# Minibinder design against a RelE/ParE family toxin

The target is a type II toxin-antitoxin system RelE/ParE family toxin from Gammaproteobacteria.

Target sequence: MRKFAFVSTAAEREYKDLPQDVQDDFGKDLRRIQYGQDPVRPIKSLTDSVGAGAIELIINGSPAFRCVYVAKYADMVVVLHSFVKTTNRSDRHAMQVAEDRLKELKLELRKMGYRV

Starting binder sequence: MSEEEEEELEKMQDELLEMLVKNIDLSEPLSSFMLNLLFGMFGEFDSLEKKIKKKIKKNPEDKEKYQYIAKDVKEAAEEREKQ

Folding the sequences together gives this model.
């Protein structure tokens, strides 16, 4: 089983601001991923926009919800960014937030002795 | 949580603390990420403190490092309560 973390207090606050049923649904998939299982929600690889190993969990609807995580580093599942997708707006800002936080995560893991 | 899941969680908690003690720099506070990892693995400061006391008893040579971790986490827990 992989360890679980939010990359920062800000990432945790974003996730906990989601509606409770959304937190529960993403949480079940994050736990499956901790056990090496596939999520049941739709996913999107974010390699090009965020970085290697970045994946987006998707809950469709009006509004829709997103949870960006990585699971390839240091035997951990790490949530980088969670957000509400209200309309057909571009995710460019959210991808930039997640990319910056992935860079921060890698720096922190190197301090802990991981080769990332 | 099943008995097997509790045992695996306890093992991961032990491994995390041992890794931190091995790599800790006492001249700097724990990072926001490290504090979030500790809160995620232990939930509350009281749970962490109990585990740290056991680790100190088994590893008295690392007492200063374990106490450093407990101090930073306690301060962070108090700061989270102010919100």
């Amino acid at each position: 089983m992989r360890k679980f973390a939010f990359v920062s207090t800000a990432a945790e606050r974003e996730y906990k601001d989601l509606p409770q049923d959304v937190q529960d649904d993403f949480g079940k998939d994050l736990r499956r991923i901790q056990y090496g299982q596939d999520p049941v929600r739709p996913i999107k690889s974010l390699t090009d926009s965020v970085g290697a190993g970045a994946i987006e969990l998707i809950i469709n609807g009006s509004p829709a919800f997103r949870c960006v995580y990585v699971a390839k580093y240091a035997d951990m599942v790490v949530v980088l960014h969670s957000f509400v997708k209200t309309t057909n707006r571009s995710d460019r800002h959210a991808m930039q937030v997640a990319e910056d936080r992935l860079k921060e995560l890698k720096l922190e893991l190197r301090k802990m002795g991981y080769r990332v | 949580m099943s008995e097997e899941e509790e045992e695996e969680l306890e093992k991961m908690q032990d491994e995390l603390l041992e890794m931190l003690v091995k790599n800790i720099d006492l001249s700097e506070p724990l990072s926001s990420f490290m504090l979030n990892l500790l809160f995620g693995m232990f939930g509350e400061f009281d749970s962490l403190e109990k585990k740290i006391k056991k680790k100190i008893k088994k590893n008295p040579e690392d007492k200063e490092k374990y106490q450093y971790i407990a101090k930073d986490v306690k301060e962070a827990a108090e700061e989270r309560e102010k919100q």

All structures and effects described here come from computation, and none has been measured experimentally.

1. Met19→Val + Met41→Trp in the binder is computed to be unfavorable, so the starting design remains the parent. Val19, in helix 1, rests on target Met112 as the methionine does. Trp41, in helix 2, keeps the contact with target Lys3 and adds Met76, but binder Glu8 loses target Met1 and binder Phe33 loses target Val78. These losses may outweigh the added packing.

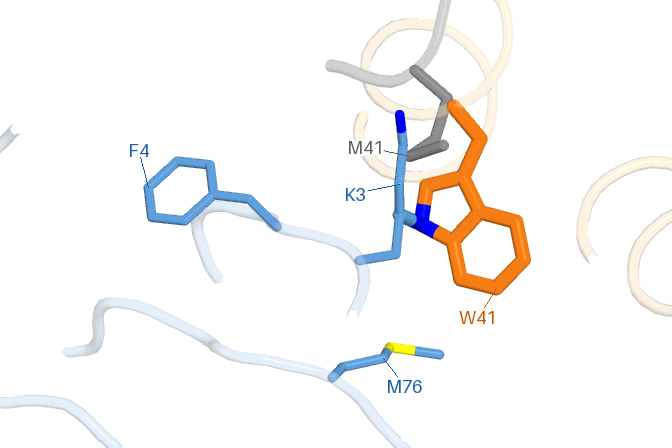
Met41→Trp beside target Lys3, Phe4 and Met76, with the old side chain gray, the new one orange and target residues blue. Only one of the repeated predictions is pictured each time, with dashes for its possible hydrogen bonds; a bond that most other predictions lack is treated as absent in the text.

2. Met19→Arg + Met34→Gln comes out far ahead in the prediction and becomes the parent. Arg19 still lies against target Met112, but also hydrogen bonds to its backbone and reaches target Tyr114 with both packing and a hydrogen bond. Gln34, in helix 2, largely gives up the methionine's contact with Met112. Arginine's long stem and polar tip probably suit this end of the target, although the replacements are not tested separately.

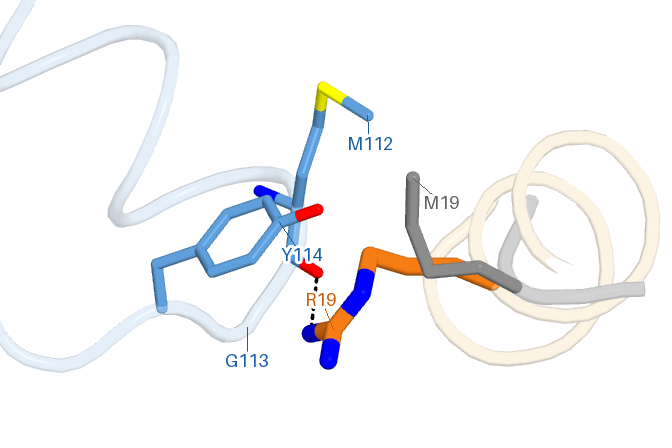
Met19→Arg with target Met112, Gly113 and Tyr114.

3. Ser32→His + Met41→Tyr is a poorer predicted binder than the parent. In helix 2, His32 trades the serine's hydrogen bonds to target Thr9 for one to target Glu12. Tyr41 stays on target Lys3 and adds bonds to the backbone from Arg2 to Phe4. Losing the Thr9 bonds, along with the packing of binder Asn36 on target Phe6, may cost more than the new bonds return.

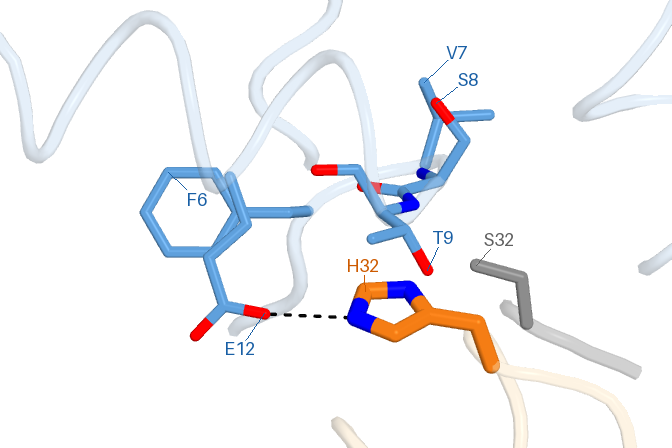
Ser32→His near target Ser8, Thr9 and Glu12.

4. Arg19→Phe + Asn23→His is predicted to bind much more weakly and is dropped. In the parent, both helix 1 residues hydrogen bond to the backbone of target Met112. Phe19 retains only packing on Met112 and loses target Tyr114, while His23 scarcely reaches Met112. This suggests that hydrophobic contact alone cannot stand in for the polar bonds here.

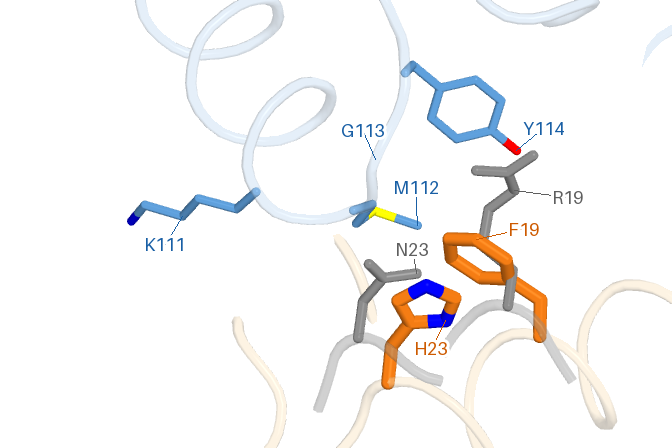
Arg19→Phe + Asn23→His beside target Lys111, Met112, Gly113 and Tyr114.

5. Glu8→Val + Ser31→Glu falls far behind the parent in the prediction. Val8, in helix 1, loses the glutamate's packing and backbone hydrogen bond with target Met1. In the binder loop, Ser31 hydrogen bonds to target Glu108, whereas Glu31 brings a like charge against it. Repulsion, the loosened Met1 contact or both may outweigh a new salt bridge to target Lys111.

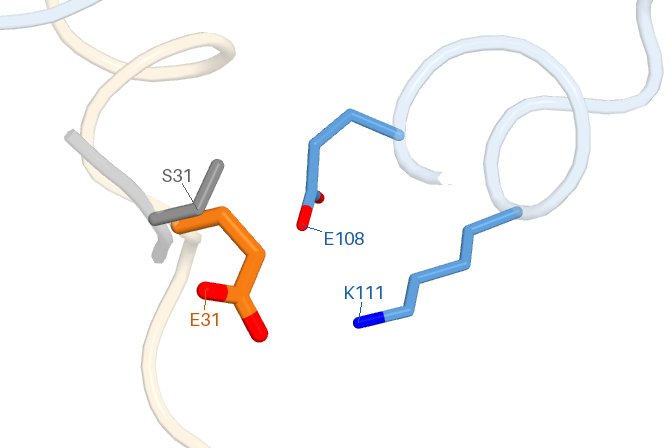
Ser31→Glu with target Glu108 and Lys111.

6. Arg19→Val + Lys55→Met is computed to be unfavorable, and the parent stays. Val19 preserves the packing against target Met112 and Tyr114, but its side chain cannot form the arginine's hydrogen bonds. Binder position 55, in helix 3, has no lasting target contact with either residue, which makes the missing bonds the likelier cause.

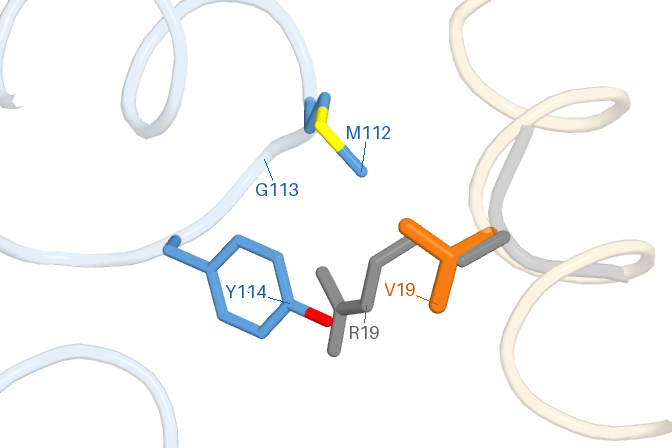
Arg19→Val next to target Met112, Gly113 and Tyr114.

7. Glu5→Asp + Phe33→Tyr gives a much poorer predicted binder and is not kept. Binder position 5, in helix 1, only grazes target Tyr35 either way. Phe33, in helix 2, occupies a largely hydrophobic pocket lined by target Val7, Val78, Leu105, Glu108, Leu109 and Met112. Tyr33 keeps these neighbors, so the contacts do not explain the result, though burying a hydroxyl is a plausible cost.

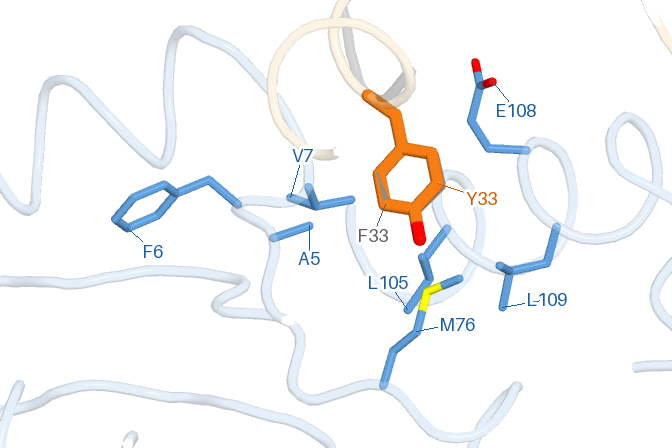
Phe33→Tyr among target Ala5, Val7, Leu105, Glu108 and Leu109.

8. With Phe33→Tyr + Leu37→Phe, predicted binding is far weaker than the parent's. The binder shifts on the target, and Tyr33 leaves target Val78, Leu109 and Met112 while picking up Glu104. Phe37, a helical turn along, loses the leucine's contacts with target Lys3, Ala5 and Met112 and moves onto Val78, Leu105 and Leu109. The two enlarged side chains appear to compete for the pocket.

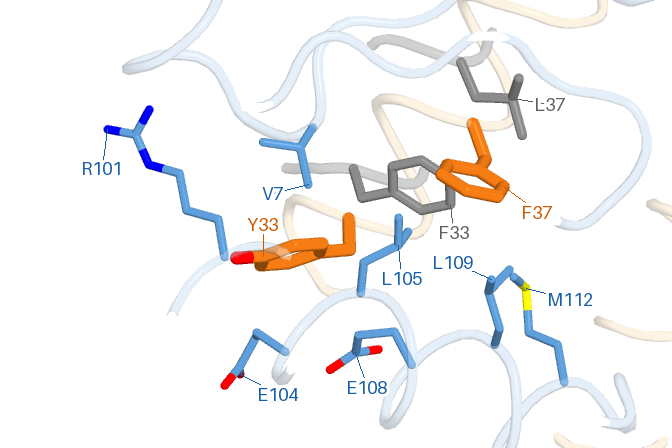
Phe33→Tyr + Leu37→Phe with target Val7, Glu104, Leu105, Glu108, Leu109 and Met112.

9. Gly40→Ser is computed to be favorable, and this variant is the new parent. The glycine in helix 2 hardly meets target Phe4, whereas serine packs against that strand residue and hydrogen bonds to its backbone. A small polar side chain seems to fill the gap and satisfy an available backbone group.

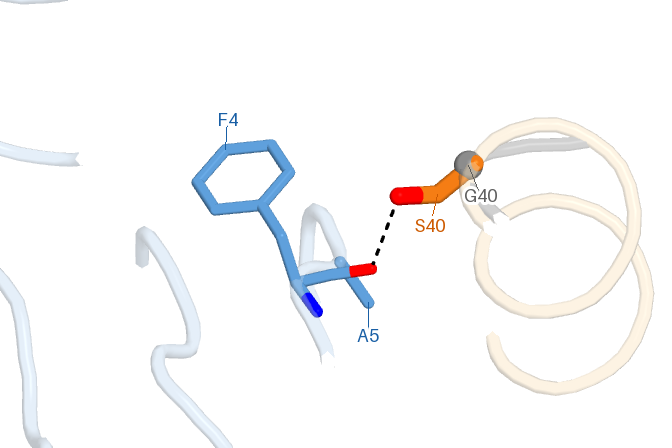
Gly40→Ser beside target Phe4 and Ala5.

10. Glu5→Asn + Met12→Phe comes out far behind in the prediction and is discarded. Binder position 5 remains marginal to target Tyr35. Phe12, in helix 1, keeps target Lys3 but exchanges Met1 for Met76. Despite some gains elsewhere, binder Arg19 loses its bond to target Tyr114, and binder Phe33 and Leu37 lose target Val78 and Lys3, respectively. The rigid ring may disturb a fit that flexible methionine allows.

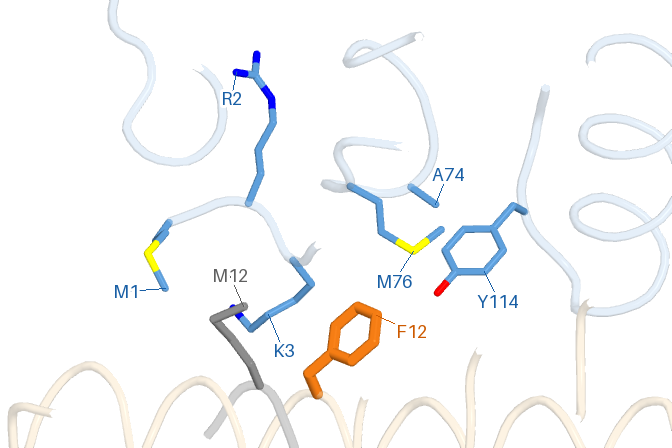
Met12→Phe near target Met1, Lys3, Met76 and Tyr114.

11. Arg19→Glu + Ser40→Gly is predicted to bind far more weakly, leaving the parent unchanged. Glu19 has none of the arginine's hold on target Met112 and Tyr114, and binder Leu20 and Asn23 also let go of Met112. Gly40 forfeits the bond to target Phe4, undoing variant 9. Both replacements probably contribute, since a carboxylate cannot donate hydrogen bonds as arginine does.

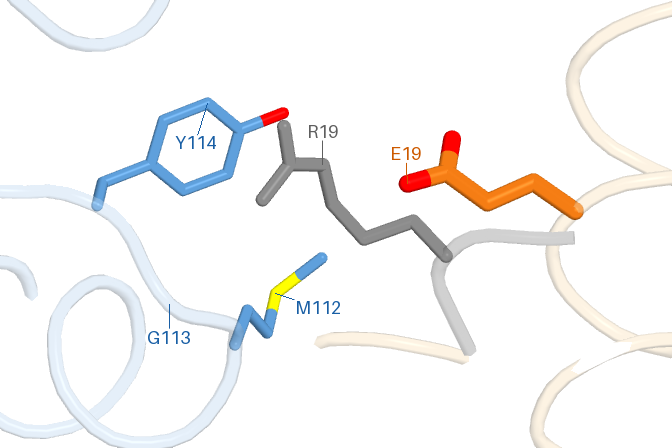
Arg19→Glu with target Met112, Gly113 and Tyr114.

12. Arg19→Glu + Ser32→Glu is computed to be strongly unfavorable and is set aside. Glu19 loses the arginine's bonds and only brushes target Tyr114. Glu32 retains the serine's packing on target Ser8 and its bond to the Thr9 backbone, though not the bond to the Thr9 side chain. The heavier loss at position 19 suggests that it is the main cause.

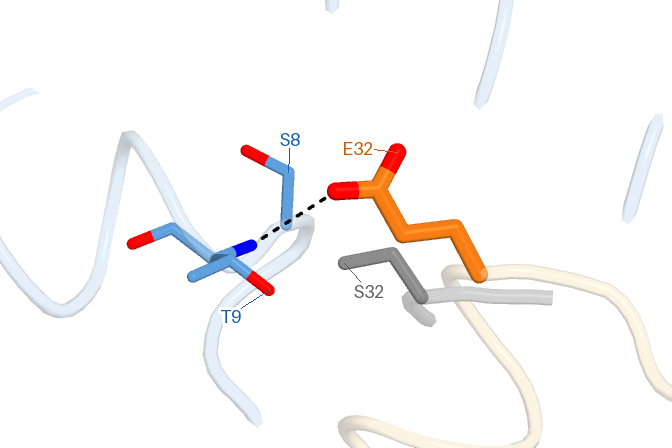
Ser32→Glu next to target Ser8 and Thr9.

13. Arg19→His + Asn36→His is a far poorer predicted binder than the parent. His19 still bonds to the backbone of target Met112, but no longer packs on it or bonds to Tyr114. His36, in helix 2, leaves target Phe6 for Ser8, Thr9 and Glu12, forming new hydrogen bonds. Binder Leu20 and Leu37 also lose Met112, so poorer coverage of that residue may outweigh the gains.

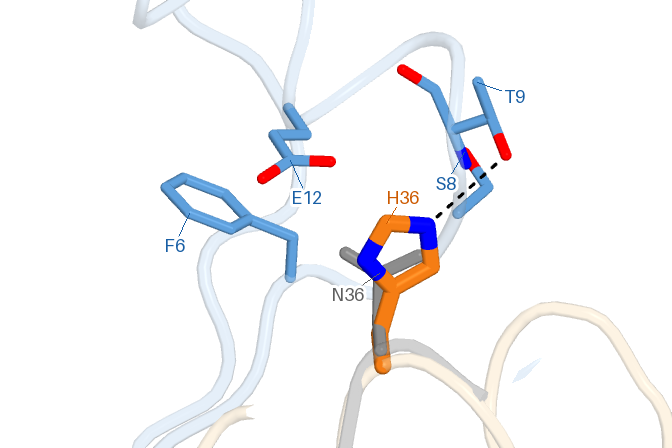
Asn36→His among target Phe6, Ser8, Thr9 and Glu12.

14. The prediction puts Arg19→Phe + Ser31→Asn far behind, and the parent is retained. The parent's Arg19 bonds to target Met112 and Tyr114, and its Ser31 to target Glu108. The variant cannot be placed reliably on the target, so no new contacts can explain the result, although it agrees with the other Phe19 design, variant 4.

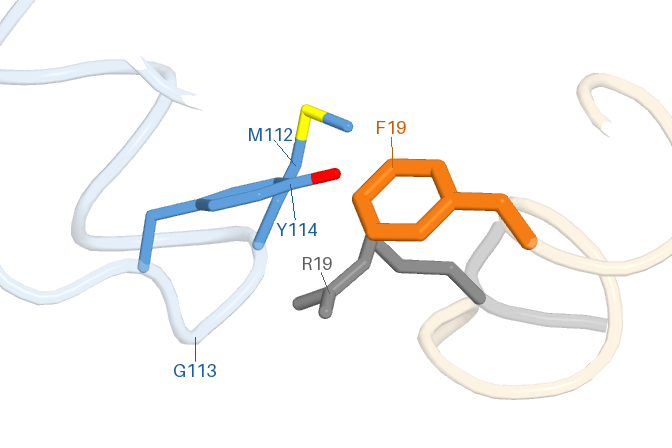
Arg19→Phe with target Met112, Gly113 and Tyr114.

15. Ser32→Glu + Asn36→Ser is predicted to bind more tightly and is carried forward. Glu32 gives up the bond to the side chain of target Thr9, but keeps the backbone bond and packs against both Ser8 and Thr9. Ser36 replaces the asparagine's packing on target Phe6 with a hydrogen bond to its backbone. Either replacement could supply the gain, and the acceptance of Glu32 here further implicates Glu19 in variant 12.

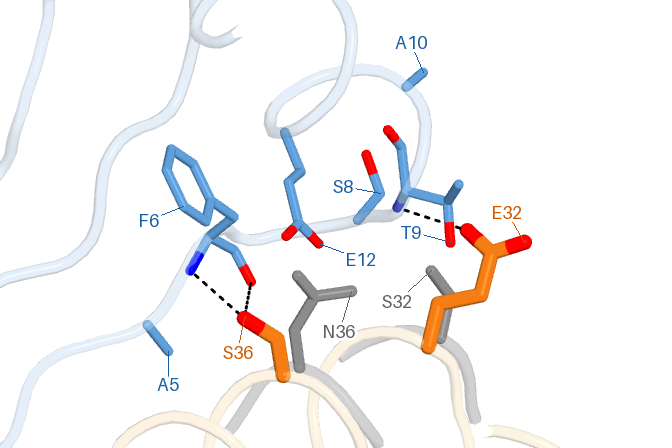
Ser32→Glu + Asn36→Ser beside target Phe6, Ser8 and Thr9.

16. Glu32→Leu is computed to be highly unfavorable, so the parent stands. Leucine makes no stable target contact, losing the packing on target Ser8 and Thr9 and the bond to the Thr9 backbone. Binder Phe33 also loses target Ala5 and Val78, and binder Leu37 loses target Lys3. The backbone bond, which serine and glutamate both provide, probably helps seat helix 2.

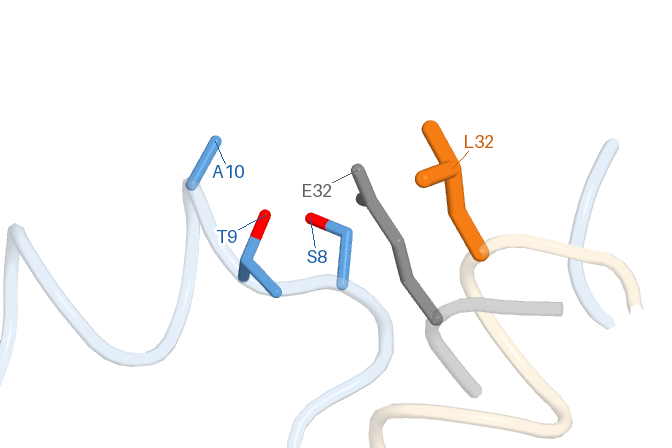
Glu32→Leu near target Ser8, Thr9 and Ala10.

The best design overall is variant 15, a far better predicted binder than the start, with a confidently modelled interface. It carries Met19→Arg + Ser32→Glu + Met34→Gln + Asn36→Ser + Gly40→Ser.

Final binder sequence: MSEEEEEELEKMQDELLERLVKNIDLSEPLSEFQLSLLFSMFGEFDSLEKKIKKKIKKNPEDKEKYQYIAKDVKEAAEEREKQ

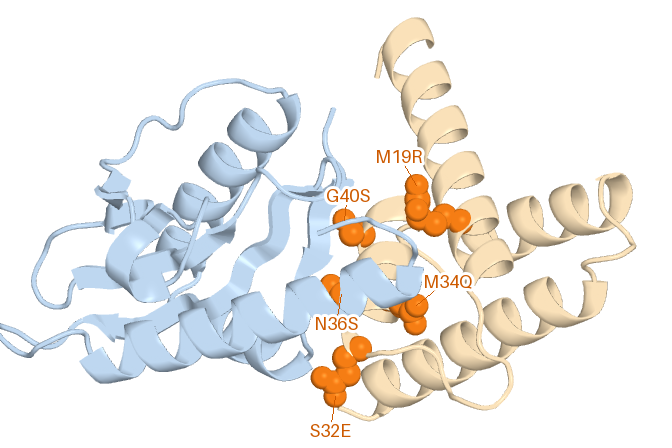
The final complex, with the target pale blue, the binder pale orange and side chains that differ from the start as orange spheres.

Against this target, the predictions favor a hydrophobic center flanked by hydrogen bonds to the target backbone. On binder helix 2, Phe33 fills the pocket between the target's strands and helix, with Leu37 packed alongside. The same helix does best with small polar serines at 36 and 40, bonding to target Phe6 and Phe4, and with glutamate or serine at 32, bonding to target Thr9. On helix 1, the preference is for a long hydrogen bond donor, Arg19, which engages target Met112 and Tyr114, supported at Met112 by binder Leu20 and Asn23. Binder Glu8, Met12 and Met41 cover the target's N-terminus, and neutral Ser31 pairs with target Glu108.

The predictions disfavor leucine at binder position 32 and every variant that replaces Arg19. They also disfavor variants with tyrosine at 33, aromatic rings at 12, 37 or 41, or an acid at 31, although these replacements are only seen in combination. Extra contacts tend not to pay when they come at the expense of the pocket or the existing backbone bonds.